The target is a PqqD family protein from Chloroflexota.

Target sequence: MTQNAMFSGLVIDERGNAVEVSQVGDRACYVVNDDGFHRHIDAEMVDRQVLRFMRGQVEGQRDLAVTSMLDMLGQDDIFTKAAIESSIDNMEDAVGNPIPQDALQWLGMLGFQIVINEQGEVQEINLPAGGIEEE

Starting binder sequence: NRRRRRRRRRKRIMLIRALFFLFHQALEMIKNANDIEEARRYLKLVKAIAKALIKLLKESDDIDPTVADLFKKYILNKVKEREEEVEEEEEEEQ

A model of the two together, with the target as the first chain:
């Protein structure tokens, strides 16, 4: 089964250089330049960290997220509420599933940018600066 | 005030991005549904997430109104496309 890198085009290294994706057999890897060495990092490793971070963002604002979605719940809300809870709880299960290119473009336009080190550890997920002031 | 405003902007945008990711996950759940009833249930989830996204976009002053309007249109179009696909599948199974 082919595993895909979920965030192609949205990953940079700590120097700000774009991190490209390369296929190694059935696995996608992020390629990080470590002083001339091109390290191939399993995309699943990076992508799981990103999904864990995104889950944490929803968890940290759970009331706002749930209230915003629940405004639309009707008499069938038991399944929808369970599905909301399950989607949040199981967000990391999406690892390896491709994100449509148009969705990646929108994430990028919303400032989604992942910074990784040479070990494949996510250092930060950036937000749009809104402007380049004392950022 | 500037630091507090920036922190609130970060929280809102992070939530919008995370919900947008969940939106696409839910769209995929419809495609992978085992039967039409399951597909209908996930369509309700998709609609709930879409409405939450649109509500958060309206309440956010941090996103360019033109970009927000285009994003809203994109979300609504995706919902409509999937809704039409579910309706077609229902007709074929009837």
């Amino acid at each position: 089964m082919t595993q895909n890198a979920m965030f192609s085009g949205l990953v940079i290294d700590e120097r700000g250089n774009a991190v490209e994706v390369s296929q190694v057999g059935d696995r996608a890897c992020y390629v990080v330049n470590d002083d001339g060495f091109h390290r191939h990092i399993d995309a699943e490793m990076v992508d799981r960290q990103v999904l864990r971070f995104m889950r944490g963002q929803v968890e940290g604002q759970r009331d706002l997220a749930v209230t915003s979605m629940l405004d639309m719940l009707g008499q069938d809300d038991i399944f929808t509420k369970a599905a909301i809870e399950s989607s949040i709880d199981n967000m990391e299960d999406a690892v390896g599933n491709p994100i449509p290119q148009d969705a990646l473009q929108w994430l990028g336009m919303l400032g989604f940018q992942i910074v990784i080190n040479e070990q494949g550890e996510v250092q930060e997920i950036n937000l749009p600066a809104g402007g380049i002031e004392e950022e | 005030n500037r630091r507090r405003r920036r922190r609130r902007r970060r929280k809102r945008i992070m939530l919008i991005r995370a919900l947008f990711f969940l939106f696409h996950q839910a769209l995929e759940m419809i495609k992978n549904a085992n039967d039409i009833e399951e597909a209908r249930r996930y369509l309700k989830l998709v609609k709930a997430i879409a409405k939450a996204l649109i509500k958060l976009l309206k309440e956010s002053d941090d996103i360019d109104p033109t970009v927000a309007d285009l994003f809203k249109k994109y979300i609504l179009n995706k919902v409509k496309e999937r809704e039409e696909e579910v309706e077609e599948e229902e007709e074929e199974e009837q």

All structures and effects on binding described here are predicted by computation rather than measured in a laboratory.

## Round 1: R10->L + K44->E + L56->I

The starting design is the first reference. Its R10 (helix 1) has no steady target contact, while on helix 2, K44 grazes target T80 and L56 rests against target L64. Predicted binding is essentially unchanged, and the reference stays. L10 reaches target L127, but E44 and I56 make only glancing contacts, so small gains and losses may cancel.

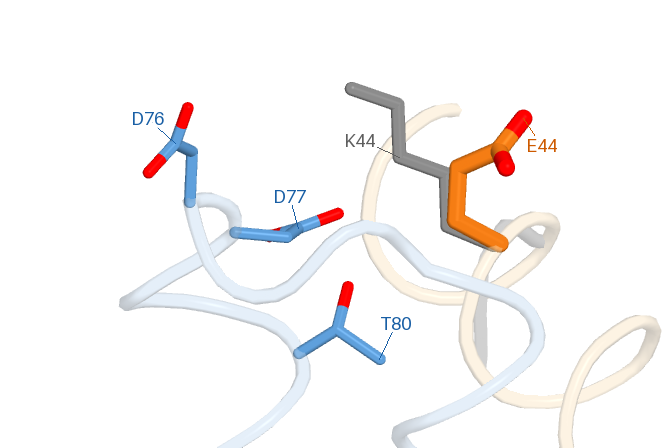
K44->E near target D76, D77 and T80, with the old side chain in gray, the new one in orange and target residues in blue. In every panel, a dashed line is a polar contact in that particular model; the discussion ignores those that don't recur across predictions.

## Round 2: K78->Q

On binder helix 3, K78 forms a salt bridge with target D102. The replacement makes little difference to predicted binding and is not kept. Neutral Q78 hardly reaches D102, which suggests that this charge pair contributes little.

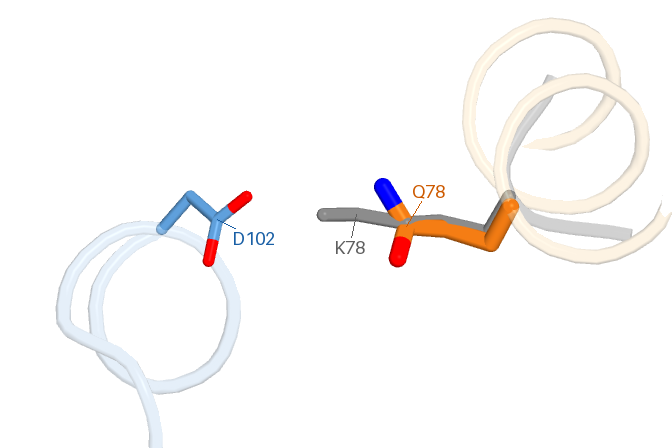
K78->Q beside target D102.

## Round 3: R17->Q

Binder R17, in helix 1, lies against target L110 and F112 and hydrogen-bonds to the backbone of G111 and N126. Glutamine is predicted to improve binding, and this design becomes the reference. Q17 contacts target L107 and F112 and hydrogen-bonds to N126 and the L110 backbone. A shorter, neutral amide probably satisfies these polar groups without bringing a charge into hydrophobic surroundings.

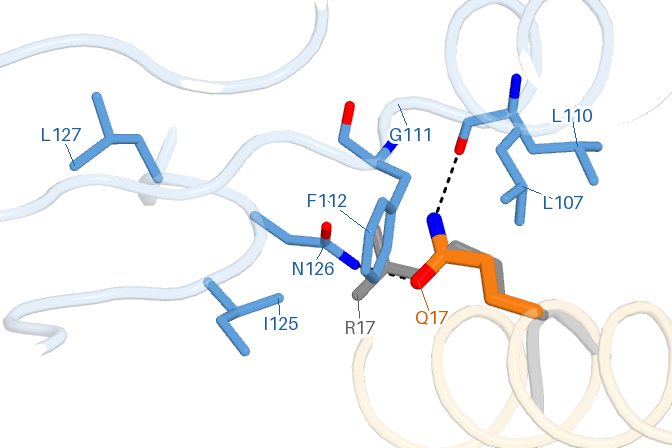
R17->Q among target L107, L110, G111, F112 and N126.

## Round 4: R12->Y + Q17->T + K47->R

In helix 1, R12 touches target L64, and Q17 hydrogen-bonds to target L110 and N126. K47 in helix 2 meets target M72. Together the replacements are predicted to impair binding, and they are dropped. Y12 still touches L64, R47 has no steady contact, and T17 sits against target M54 and F112 without the hydrogen bonds. Their loss is a plausible cause, though it is not isolated here.

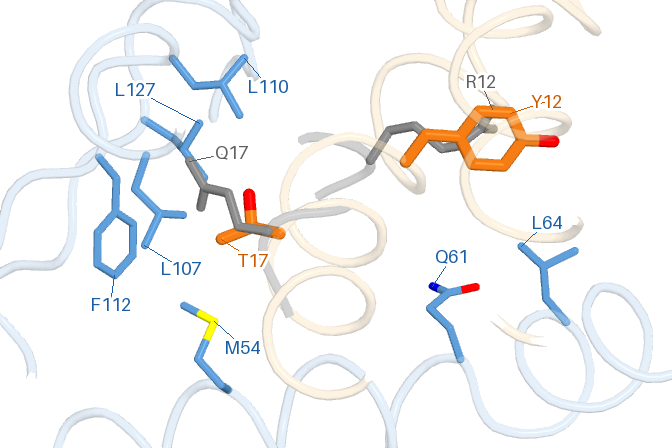
Q17->T and R12->Y with target M54, L64, L107, L110 and F112.

## Round 5: M14->V + L22->R + A48->S

From helix 1, M14 contacts target F53, Q57 and N126, and L22 contacts target S87 and M91. A48 in helix 2 touches target M69. The set is predicted to impair binding severely and is discarded. V14 retains only Q57, R22 hydrogen-bonds to S87 but leaves M91, and S48 merely brushes M69. Each gives up nonpolar contact, so all three may share the blame.

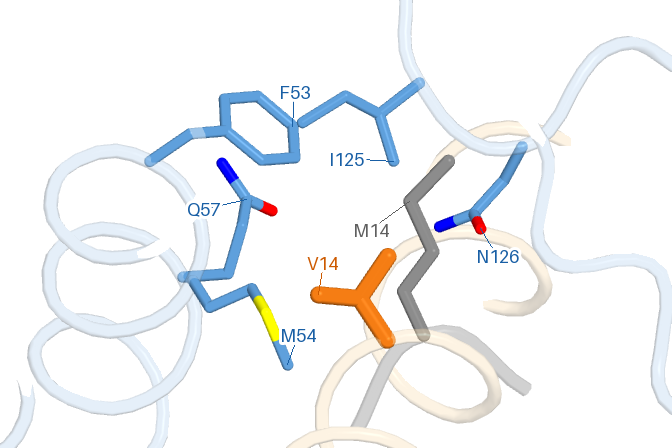
M14->V with target F53, Q57 and N126.

## Round 6: K47->I + L70->I + Y74->E

Binder K47 (helix 2) touches target M72. On helix 3, L70 and Y74 lie against target W106, and Y74 also hydrogen-bonds to target D102. The prediction is impaired binding, so the reference stands. I47 loses steady contact, while I70 and E74 stay on W106. E74 puts a negative charge beside D102, and exchanging a hydrogen bond for repulsion probably contributes.

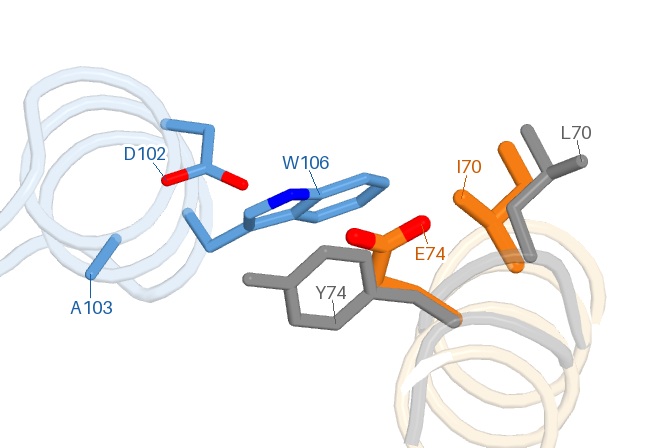
Y74->E and L70->I near target D102, A103 and W106.

## Round 7: A18->L + L22->F + K44->R

In helix 1, A18 faces target M54, and L22 meets target S87 and M91. K44 in helix 2 skims target D77 and T80. This combination is predicted to impair binding greatly and is not kept. The binder shifts, and its L15 loses target V58 and Q61. L18 and R44 make only faint contacts, while F22 adds target M69. Extra bulk at 18 and 22 may keep helix 1 from seating.

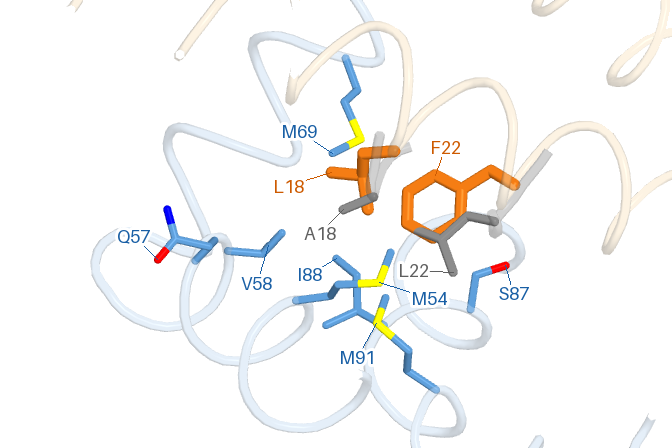
L22->F and A18->L with target M54, V58, M69, S87 and M91.

## Round 8: F20->Y + L22->Q + A52->F

On helix 1, F20 contacts target A103, W106 and L107, and L22 contacts target S87 and M91. A52 on helix 2 meets target S68 and M69. Predicted binding is sharply impaired, and the reference remains. Y20 keeps the same partners, Q22 hydrogen-bonds to S87 but loses M91, and F52 spreads onto target L64, A65 and M72. Polarity at 22 or crowding at 52 could be responsible.

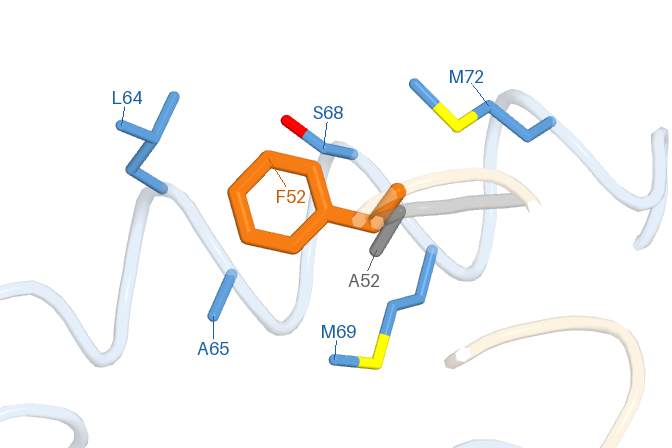
A52->F against target L64, A65, S68, M69 and M72.

## Round 9: K44->R

K44 in binder helix 2 only grazes target D77 and T80. Arginine leaves predicted binding about level and is not adopted. R44 forms a salt bridge with D77, perhaps too exposed to water to add much. The loss in round 7 therefore points to the helix 1 replacements.

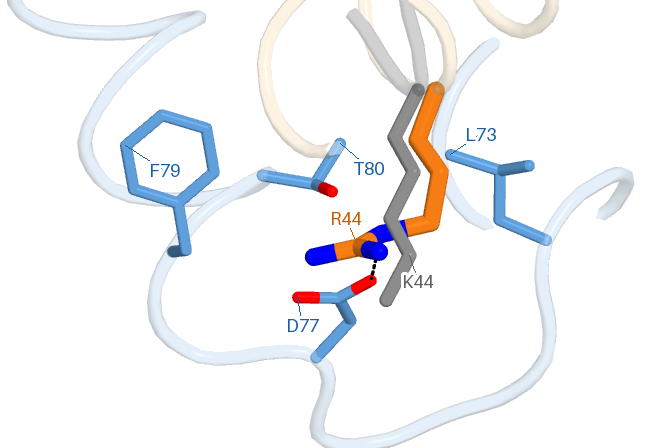
K44->R near target L73, D77, F79 and T80.

## Round 10: Y74->V

Binder Y74, on helix 3, rests on target D102 and W106 and hydrogen-bonds to D102. This single replacement is predicted to impair binding, so tyrosine stays. V74 touches W106 but no longer reaches D102. As with glutamate in round 6, the likely cost is losing a long aromatic side chain that donates a hydrogen bond.

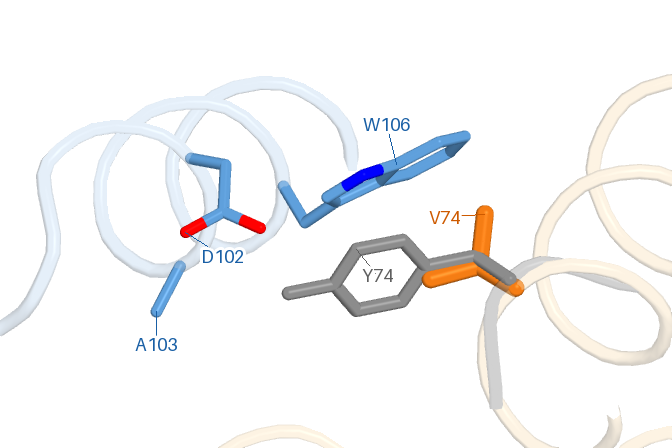
Y74->V with target D102, A103 and W106.

## Round 11: H24->D

H24 in binder helix 1 touches target A103. No appreciable change in binding is predicted, and the reference is retained. D24 contacts target P100 instead, apparently trading one modest contact for another.

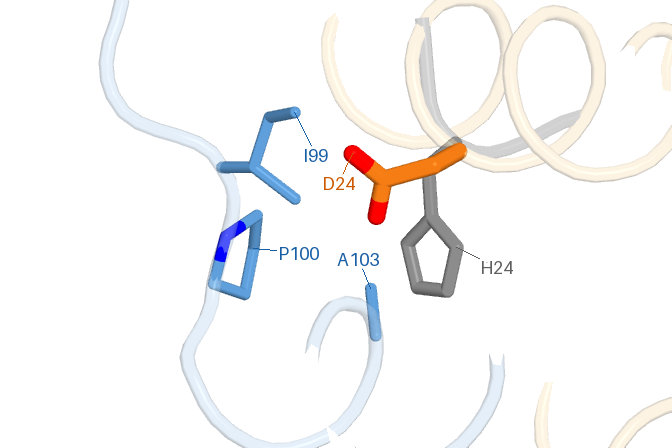
H24->D beside target I99, P100 and A103.

## Round 12: Q17->V

In helix 1, Q17 contacts target L107 and F112 and hydrogen-bonds to target L110 and N126. Valine is predicted to impair binding heavily and is rejected. V17 preserves both nonpolar contacts, but its side chain cannot hydrogen-bond. Together with the shorter threonine of round 4, this suggests that the site needs a polar group with enough reach.

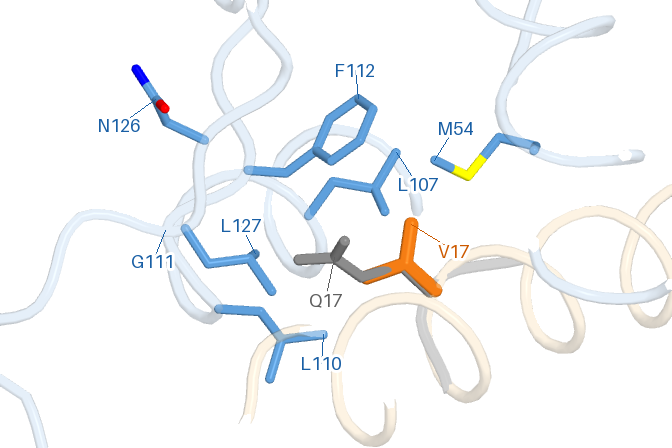
Q17->V among target L107, L110, F112 and N126.

## Round 13: H24->D + Y42->N + L56->F

Binder H24 (helix 1) touches target A103. On helix 2, Y42 has no steady contact and L56 meets target L64. The three are predicted to improve binding, and all enter the new reference. D24 moves to target P100, N42 stays free of the target, and F56 spans target L64 and S68. Binder K55 also swaps its salt bridge with target D71 for a hydrogen bond to S68. Since H24->D alone is neutral, the broad F56 ring is a plausible source of the gain, although no variant isolates it.

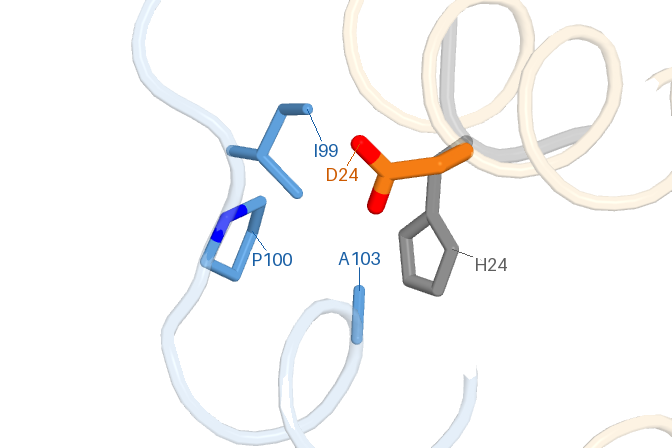
H24->D with target I99, P100 and A103.

## Round 14: F20->W + L22->F + V67->L

In helix 1, F20 lies on target A103, W106 and L107, and L22 on target S87 and M91. V67 in helix 3 brushes target W106 and M109. These replacements are predicted to impair binding severely and are dropped. The binder cannot be placed reliably, so its new contacts are unknown. Overcrowding is possible, as in round 7, which also includes F22.

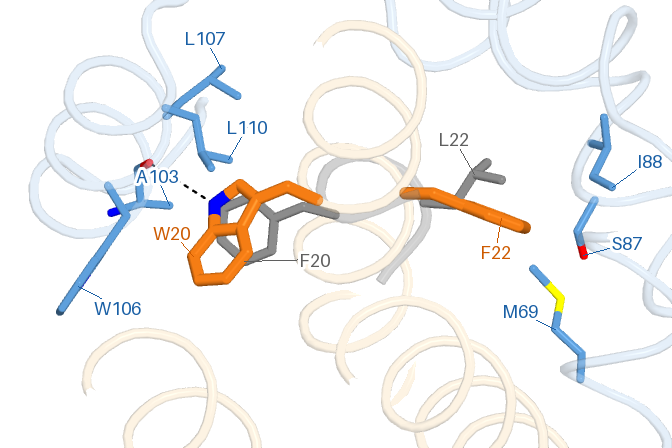
L22->F and F20->W with target M69, S87, A103, W106 and L107.

## Round 15: L70->N

L70 on binder helix 3 leans against target W106. Predicted binding holds about steady, and the reference keeps leucine. N70 still touches W106, so this contact does not seem to require a hydrophobic side chain.

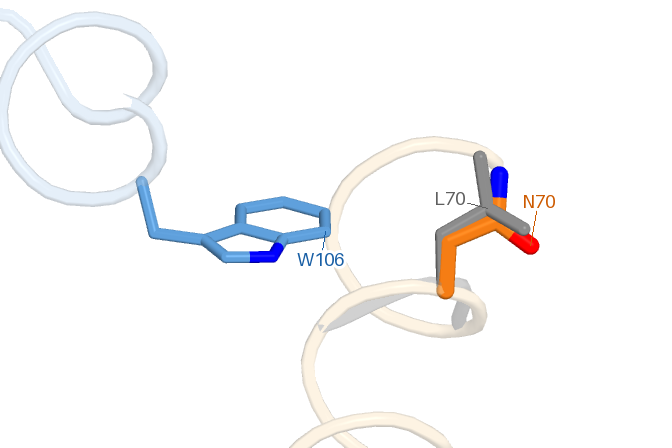
L70->N beside target W106.

## Round 16: M14->Y + F21->Q + A48->L

On helix 1, M14 touches target F53, Q57 and N126, and F21 nests among target M6, L51, M54, M91, A94 and I99. A48 on helix 2 meets target M69. A large impairment of binding is predicted, leaving the reference in place. No reliable arrangement of the complex emerges to explain it. Glutamine probably suits the hydrophobic pocket poorly, but added bulk at 14 or 48 may also matter.

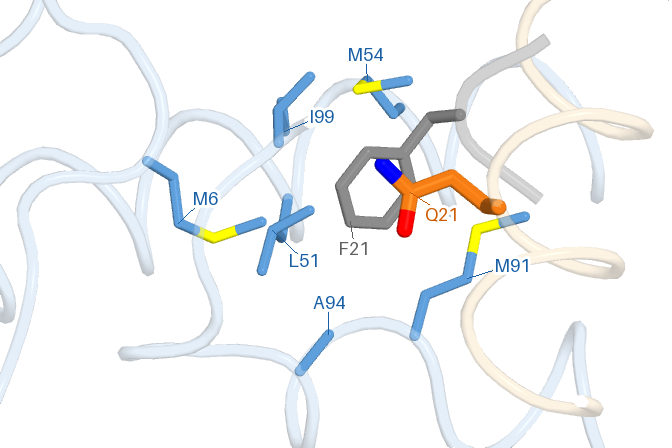
F21->Q among target M6, L51, M54, M91, A94 and I99.

## Round 17: L15->K + D24->W + V67->M

In helix 1, L15 contacts target V58 and Q61, and D24 touches target P100. V67 in helix 3 skims target W106 and M109. The set is predicted to impair binding greatly and is not carried forward. K15 loses V58, W24 stays on P100, and M67 settles against W106 and M109. A charge in place of hydrophobic L15 is a likely cause, though the other replacements cannot be excluded.

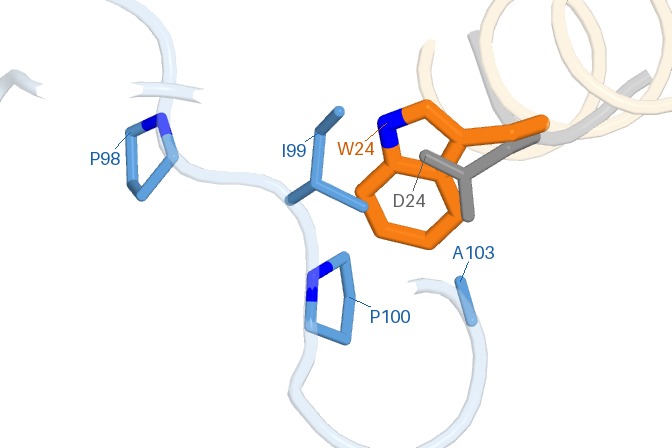
D24->W near target P98, I99, P100 and A103.

## Round 18: K11->R + M14->R + E28->Y

All three positions lie on binder helix 1. K11 grazes target Q57 and Q61, M14 contacts target F53, Q57 and N126, and E28 has no steady partner. Binding is predicted to stay much the same, and the reference is unchanged. R11 engages Q61, R14 keeps F53 and Q57 and hydrogen-bonds to the target I125 backbone, and Y28 reaches target N97 and P98. Losses elsewhere, including the salt bridge from binder R10 to target E124, may offset these gains.

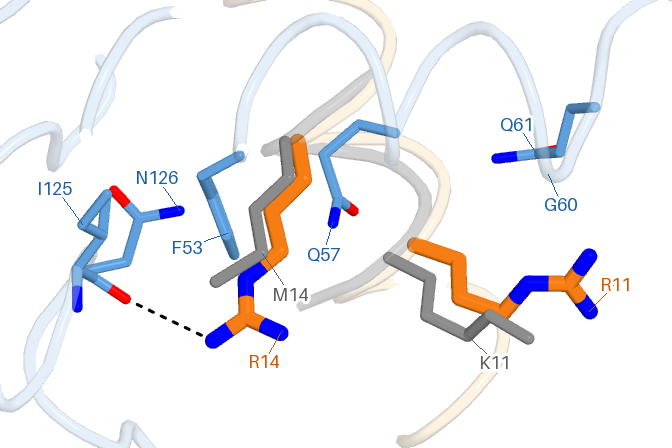
M14->R and K11->R with target F53, Q57, Q61, I125 and N126.

## The final design

The best design is the reference from round 13, which carries R17->Q + H24->D + Y42->N + L56->F. It is predicted to bind far better than the start, and its interface is modelled with confidence.

Final sequence: NRRRRRRRRRKRIMLIQALFFLFDQALEMIKNANDIEEARRNLKLVKAIAKALIKFLKESDDIDPTVADLFKKYILNKVKEREEEVEEEEEEEQ

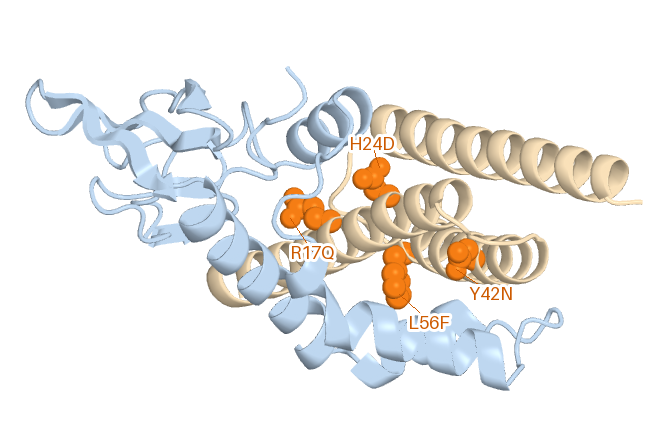
The final complex, with the target in pale blue, the binder in pale orange and side chains that differ from the start as orange spheres.

## What this target wants

The predictions favor a closely fitted hydrophobic face on binder helix 1: F21 in the pocket around target M54 and M91, F20 against target W106 and L107, and L15, A18 and L22 alongside. On helix 2, they favor small residues at 48 and 52 against target M69, and possibly an aromatic ring at 56. These preferences all come from combined replacements.

Single replacements give firmer support to two polar side chains: glutamine at 17, hydrogen-bonded to target L110 and N126, and tyrosine at 74, hydrogen-bonded to target D102. Binder positions 24, 44, 70 and 78 tolerate the single replacements tried, and gaining or losing a salt bridge at 44 or 78 matters little.

The predictions argue against shortening the side chain at 17 or 74, putting charged or polar residues at 15, 21 or 22, and adding bulk at 18, 20 or 22.